# Tuning a nanobody against UPF0145 protein AFE_1321

The target is AFE_1321, a UPF0145 family protein from Acidithiobacillus ferrooxidans. The site is a mostly helical surface that mixes hydrophobic and charged side chains, and the binder is a 113-residue nanobody.

Target sequence: MIVVSSEHIYGETIVTSLGTVSGTAICSRSQAGNFLGKLRAIAGGRMSGYEKIMREARDAAIAEMIADAKKNGADAIVAFRIANGGMTVGDDDEFVEVLAYGTAVQIKKSV

Starting nanobody: EVQLVESGGGVVQPGGSLRLSCVASRIGFRLFLMAWYRQTPGNQRDWLATIDSDGDTEYADSVKGRFTVSRDNAKNTVYLQMNSLRPEDTALYYCRDIISDYWGQGTLVTVSS

A model of the two together, with the target as the first chain:
Amino acid sequence: MIVVSSEHIYGETIVTSLGTVSGTAICSRSQAGNFLGKLRAIAGGRMSGYEKIMREARDAAIAEMIADAKKNGADAIVAFRIANGGMTVGDDDEFVEVLAYGTAVQIKKSV
Amino acid sequence: EVQLVESGGGVVQPGGSLRLSCVASRIGFRLFLMAWYRQTPGNQRDWLATIDSDGDTEYADSVKGRFTVSRDNAKNTVYLQMNSLRPEDTALYYCRDIISDYWGQGTLVTVSS
Repeated sequence: MIVVSSEHIYGETIVTSLGTVSGTAICSRSQAGNFLGKLRAIAGGRMSGYEKIMREARDAAIAEMIADAKKNGADAIVAFRIANGGMTVGDDDEFVEVLAYGTAVQIKKSV
Repeated sequence: EVQLVESGGGVVQPGGSLRLSCVASRIGFRLFLMAWYRQTPGNQRDWLATIDSDGDTEYADSVKGRFTVSRDNAKNTVYLQMNSLRPEDTALYYCRDIISDYWGQGTLVTVSS
């Protein structure tokens, strides 16, 4: 599926707008922290482990957005954006949220 | 919601091999950073191996060289190949989606003579 941050796709004609689609991945600090400890011992650095987890979370959010778009019969997603946020739940845990969103569209199909 | 489903467990003699599989219950739910764990009665779940979406792997020392985690992204499946099995490997084996913290119900592996 074509996913672009622009409002148009070069060389394609958008024929239908299907509305906003989104996907979210939420990872708790306690989940990541336990796993990061193992990564630091093997992969050689705290920041390397966090970067890997954040990349995996972003890809998961994008995949969920694409699944939402496919469920609605989309051919592509335009105006794609990512938003990141943090939240604290109770005294003991922080969450990292990754939100992916965009406009699901149908493009004119060739023969 | 999403449920992970492990399969491939069974009874095997010491020195034998088994291959476990892990899939998602929801069609379209993609697997990314995944891990395998095992649990014996009265104990916590022990981490065994991890595989990321690029196929990079990490292993616990207790299974390194005997177990291999792999993935087939076209089938959206993660595997655990277990070789040179020992009675100590008898456990309930779980896969886990690290990002979303989904777990399966587990598949039982019994290694006995």

Every structure and outcome here reflects a computed view of the interface, not a lab measurement. Numbering runs sequentially along each chain, without an antibody scheme. Mutations are always in the binder, and each step is compared with the baseline, the best design up to that point.

## The CDR1 and CDR2 contacts

Step 1 is F32->G, which, from what the model says, likely diminishes binding. In CDR1, F32 lies against target D59, A60 and A63, and with glycine there the nanobody cannot be placed reliably. The small target alanines probably offer a flat surface for the ring to cover. Glycine leaves that surface bare and may also loosen the loop.

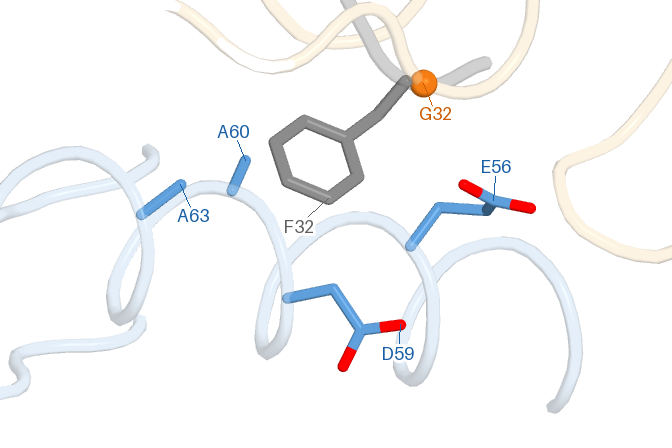
F32->G beside target E56, D59, A60 and A63, with the old side chain in gray, the new residue in orange and the target's residues in blue. Only one of the repeated predictions is pictured each time, with dashes for its possible hydrogen bonds; some don't hold up in repeat predictions, and the text doesn't count them.

Step 2 is F29->R/T50->M, and its predicted effect is about neutral for binding. In CDR1, position 29 trades packing against target E64 for a salt bridge to it. In CDR2, T50 touches only target F35, while the longer methionine also reaches K38 and I42. Binder D54 gains a salt bridge to target K52, and binder I99 meets target I53. The extra contacts do not explain the tie, and the baseline stays.

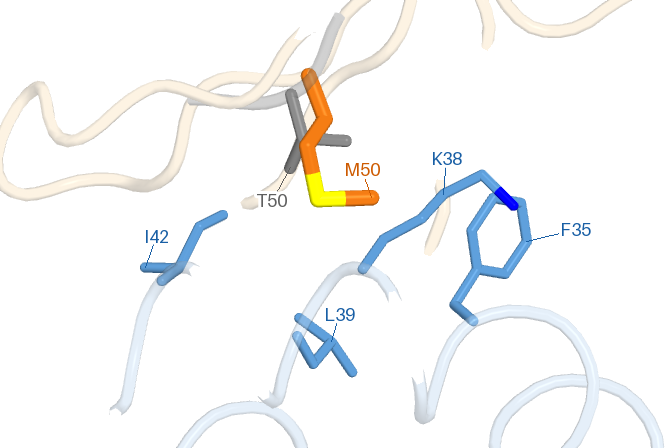
T50->M with target F35, K38, L39 and I42.

Under L33->M/S53->R, step 3, the interface is expected to become much weaker. Binder L33 rests on target F35 and E56, and both L33 and S53 hydrogen-bond to that glutamate. The variant has no dependable binding geometry. Arginine might look like a good partner for glutamate, but it may be too long for the spot serine fills. The methionine could equally be responsible.

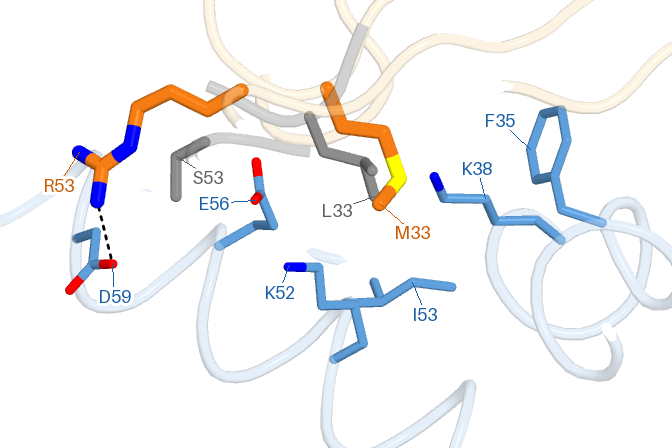
L33->M/S53->R among target F35, K52, I53 and E56.

In step 4, the T50->M/D56->A variant's predicted affinity rises above the baseline. M50 extends from target F35 across K38, L39 and I42, a largely nonpolar patch that should suit a flexible, greasy side chain. Binder position 56 gives up its salt bridge to target K52 and only grazes I42, while binder D54 picks up that lysine. Binder D101 stops packing against target Q31.

Since T50->M also appears in the tie at step 2, its partner mutation seems to matter, and neither change earns sole credit. Both carry forward.

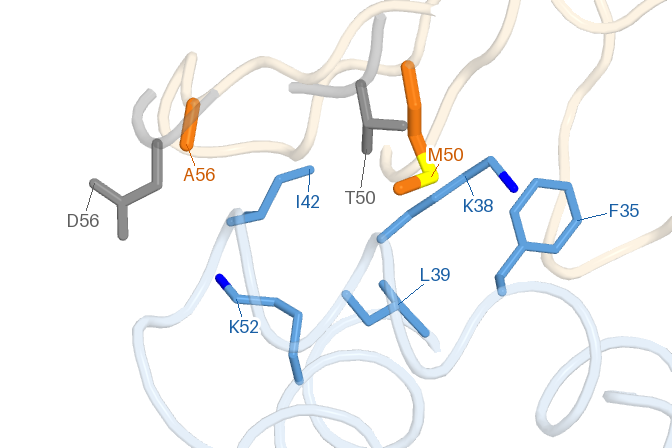
T50->M/D56->A with target F35, K38, L39, I42 and K52.

## CDR3 and its neighbouring loops

Step 5 is R96->L, which the model expects to win on binding against the baseline. This CDR3 arginine hydrogen-bonds to target Q31, whereas leucine sits against target F35. Framework Y37 now also meets that ring, and binder D101 takes up a hydrogen bond to target Q31. The likely benefit is a more hydrophobic enclosure for the phenylalanine, with the glutamine still given a polar partner. L96 joins the baseline.

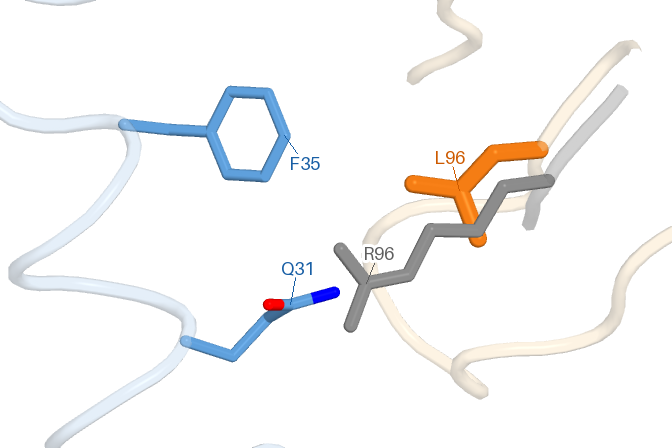
R96->L next to target Q31 and F35.

In step 6, the computed effect of F29->N/L33->I on binding is strongly negative. N29 finds no lasting contact. L33 touches target L39, I53 and E56 in this baseline, but isoleucine loses both I53 and the backbone hydrogen bond to E56.

The changes spread: binder F32 leaves target A63, and binder I98 lets go of target Q31. New contacts, from binder I27 to target A67 and from binder A35 and W47 to target F35, do not compensate. The nanobody may be shifting on the site, though either mutation could cause that.

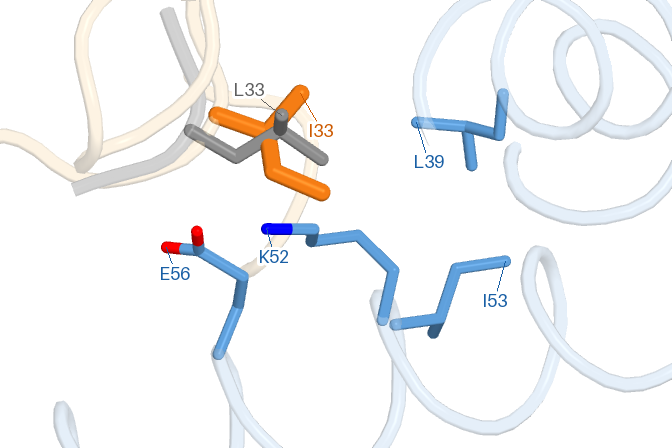
L33->I with target L39, K52, I53 and E56.

Step 7 is D52->S/D54->W, and the model suggests it greatly diminishes binding. Both CDR2 aspartates form salt bridges with target K52, and D52 also leans on target I42. No convincing complex emerges for the variant. Removing both partners of the lysine may be costly, or the tryptophan may simply not fit.

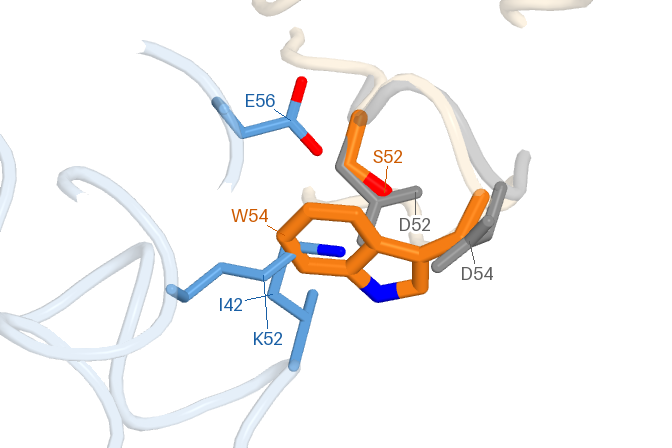
D52->S/D54->W laid onto the earlier design's pose, with target I42, K52 and E56.

Step 8, I98->T/D101->N, comes out as unfavorable for predicted binding. T98 keeps the backbone hydrogen bond to target Q31 and the contact with F35, but no longer packs against Q31. N101 merely brushes that glutamine, where aspartate makes a hydrogen bond, and binder I99 loses target I53. A smaller, more polar residue and a weaker hydrogen-bond acceptor plausibly loosen CDR3's hold.

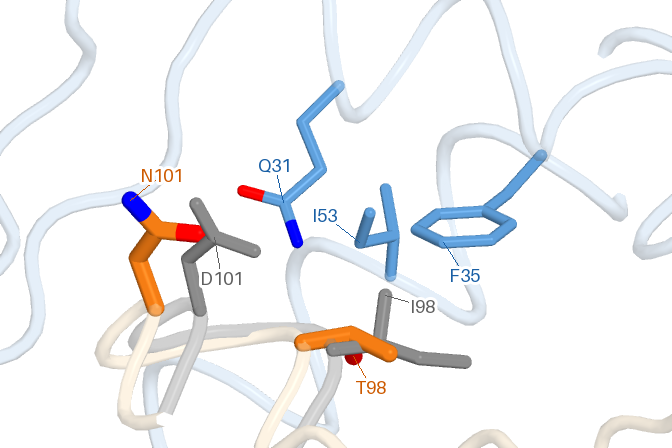
I98->T/D101->N with target Q31, F35 and I53.

## The side chains facing target F35 and A60

With L33->F/M50->T in step 9, the modelled interface becomes far weaker. The baseline's L33 and M50 both touch target L39, and between them cover F35, K38, I42, I53 and E56 as well. The variant's placement is uncertain. A rigid ring may crowd position 33, while the return to threonine probably shortens the reach of position 50.

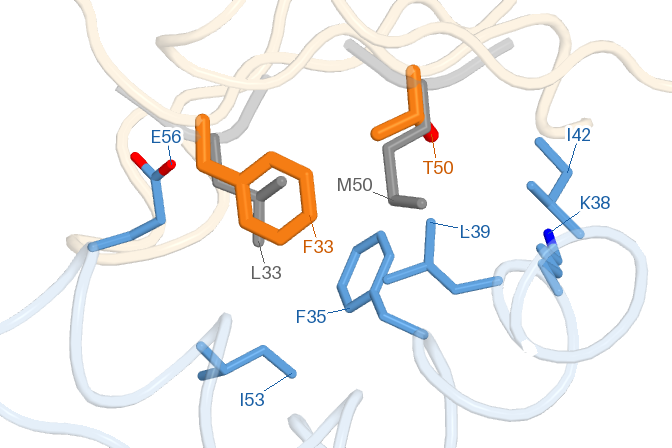
L33->F/M50->T among target F35, K38, L39, I42, I53 and E56.

At step 10, the F32->L/I98->L variant's computed affinity sinks far below the baseline. Binder F32 covers the target around A60, and binder I98 sits against target Q31 and F35. With the leucines, the model settles on no clear arrangement. Both positions remain hydrophobic, which suggests that shape matters at one or both.

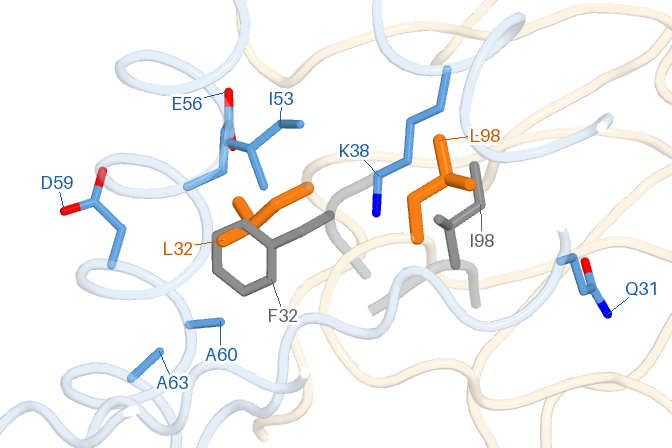
F32->L/I98->L with target Q31, I53, D59, A60 and A63.

Step 11, F32->M/I98->S, is predicted to lose heavily to the baseline on binding. The same contacts are at stake, and again there is no trustworthy structure to read new ones from. Methionine lacks the flat face that phenylalanine presents to target A60 and A63, and serine offers little nonpolar surface to target F35. Either could account for the loss.

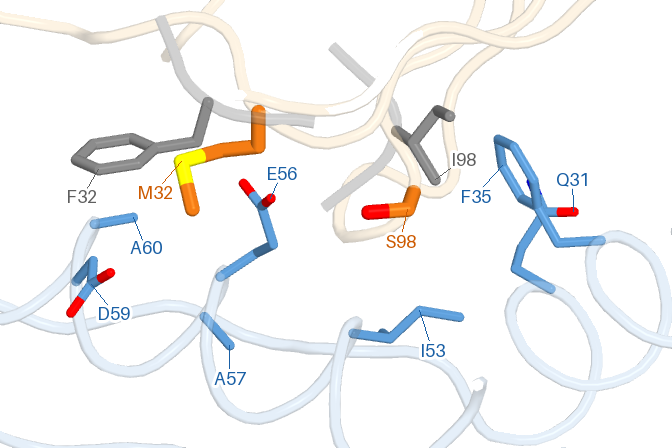
F32->M/I98->S with target Q31, F35, D59 and A60.

## The CDR2 edge

Step 12 is D52->L, whose expected effect on binding is roughly neutral. The aspartate touches target I42 and pairs with K52, but also lies near the like charge of target E56. Leucine instead packs against target L39, K52 and E56. New packing and relief from repulsion may offset the lost salt bridge. The baseline keeps D52, though losing this charge alone seems insufficient to explain step 7.

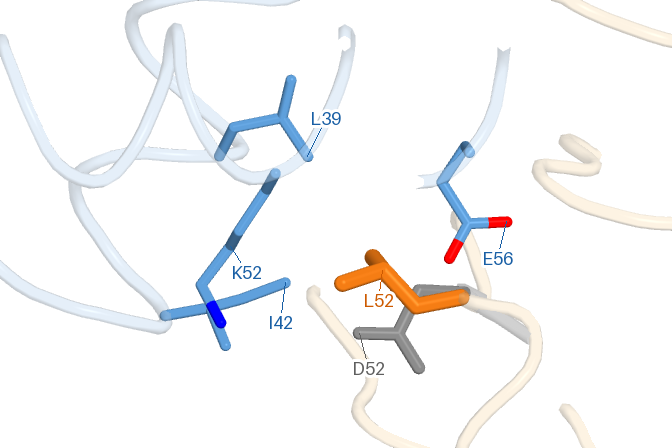
D52->L with target L39, I42, K52 and E56.

Step 13 is A56->S/E58->L, which, going by the model, likely enhances binding. Binder position 56 stays against target I42, while position 58 moves from target A41 and I42 to K38 and A41. Leucine may suit the alanine and the hydrocarbon stem of the lysine better than a carboxylate that prefers water, although the serine could contribute too.

Binder D101 regains packing against target Q31. Meanwhile, binder F29 leaves target E64, binder M50 leaves target L39, and binder L33 loses its backbone hydrogen bond to target E56. Both mutations enter the baseline.

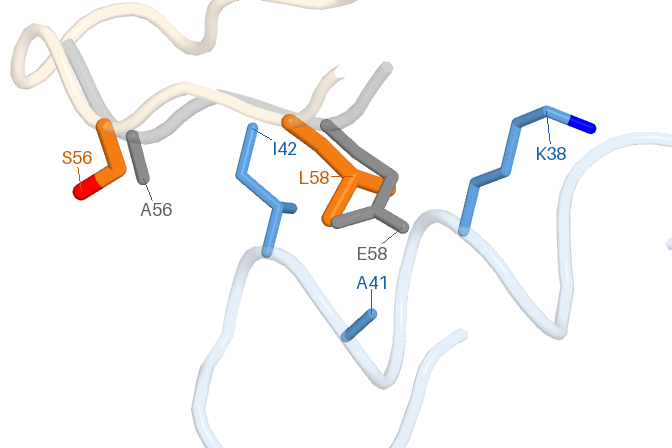
A56->S/E58->L beside target K38, A41 and I42.

## The CDR1 and CDR3 flanks

Step 14 is R26->G/F32->Y, and the prediction is highly unfavorable for binding. Glycine removes the salt bridge to target E64 and makes no stable contact in its place. Tyrosine keeps target D59 and A60 but misses A63, perhaps because its hydroxyl is awkward to accommodate. Binder L58 gains target I42 and binder I99 gains target I53, without rescuing the design. The two mutations' costs cannot be separated.

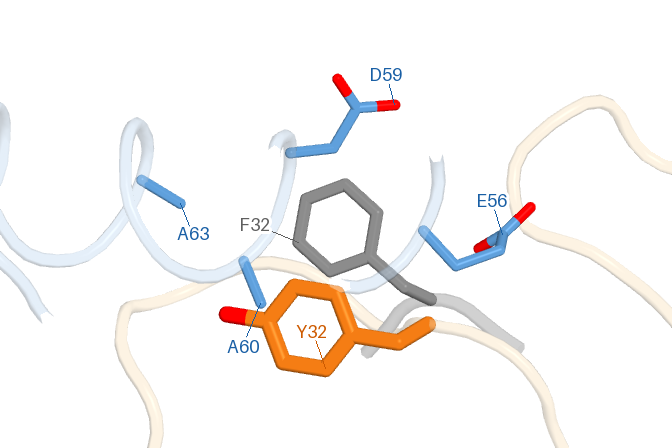
F32->Y with target E56, D59, A60 and A63.

Under I98->H, step 15, the interface is predicted to become much weaker. Isoleucine lies against target F35 and makes a backbone hydrogen bond to Q31, while the histidine variant cannot be positioned with confidence. Histidine has the same backbone groups, so this single mutation points to the side chain. A polar ring probably fits poorly where a branched hydrocarbon sits.

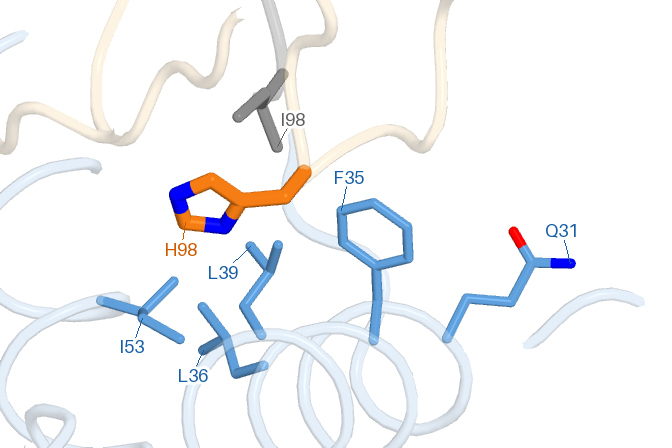
I98->H among target Q31, F35, L36, L39 and I53.

In step 16, the modelled effect of G28->D/D101->W on binding is sharply negative. Binder G28 only skims target E64 and A67, while binder D101 both hydrogen-bonds to and rests against target Q31. The variant yields no reliable complex. Aspartate at 28 could repel the target glutamate or strain CDR1, and tryptophan at 101 replaces a compact hydrogen-bond acceptor with a bulky ring.

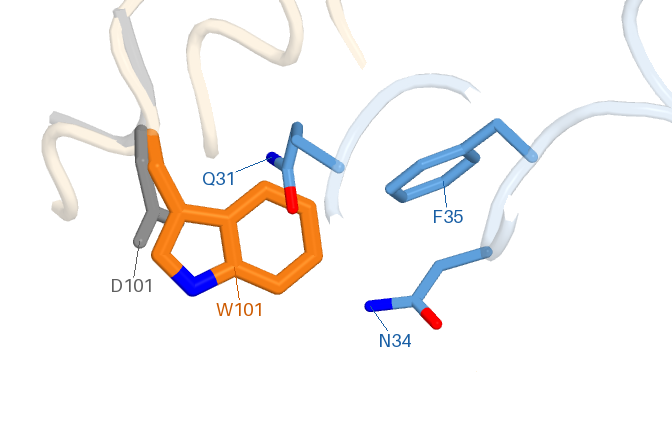
D101->W laid onto the earlier design's pose, with target Q31, N34 and F35.

## The interface as a whole

The best design is the one from step 13, carrying T50->M/D56->S/E58->L/R96->L relative to the start. Its predicted binding is far better than the starting nanobody's, and its interface is modelled with confidence.

Final nanobody: EVQLVESGGGVVQPGGSLRLSCVASRIGFRLFLMAWYRQTPGNQRDWLAMIDSDGSTLYADSVKGRFTVSRDNAKNTVYLQMNSLRPEDTALYYCLDIISDYWGQGTLVTVSS

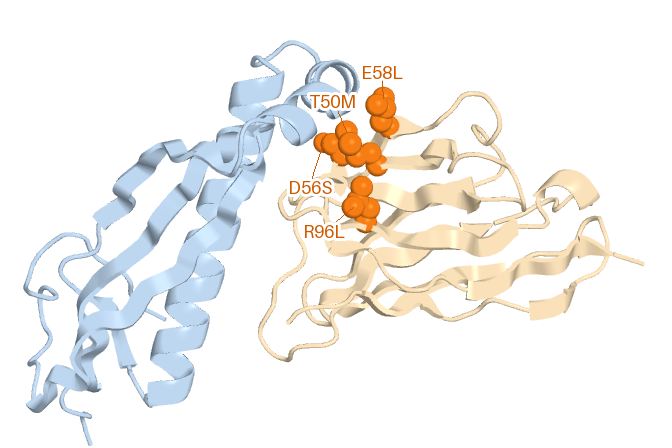
The final complex, with the target in pale blue, the binder in pale orange and side chains that differ from the start as orange spheres.

The predictions favor a hydrophobic enclosure for target F35, built from binder Y37, L96 and I98, with leucine at 96 the one gain traced to a single mutation. They also favor designs with nonpolar M50 and L58 over target K38, A41 and I42, alongside a small residue at binder 56. In CDR1, the preference is for phenylalanine at 32 over target A60 and A63, and apparently for leucine at 33, though that position is only changed in pairs.

Around this core, the favored design keeps its polar pairings: binder R26 with target E64, binder S53 with target E56, and binder D101 with target Q31. Binder position 52 accepts either aspartate or leucine.

The clearest things to avoid are glycine at 32 and histidine at 98. With less certainty, the predictions also argue against conservative swaps at 32, 33 and 98, and against bulky replacements at binder 53, 54 and 101.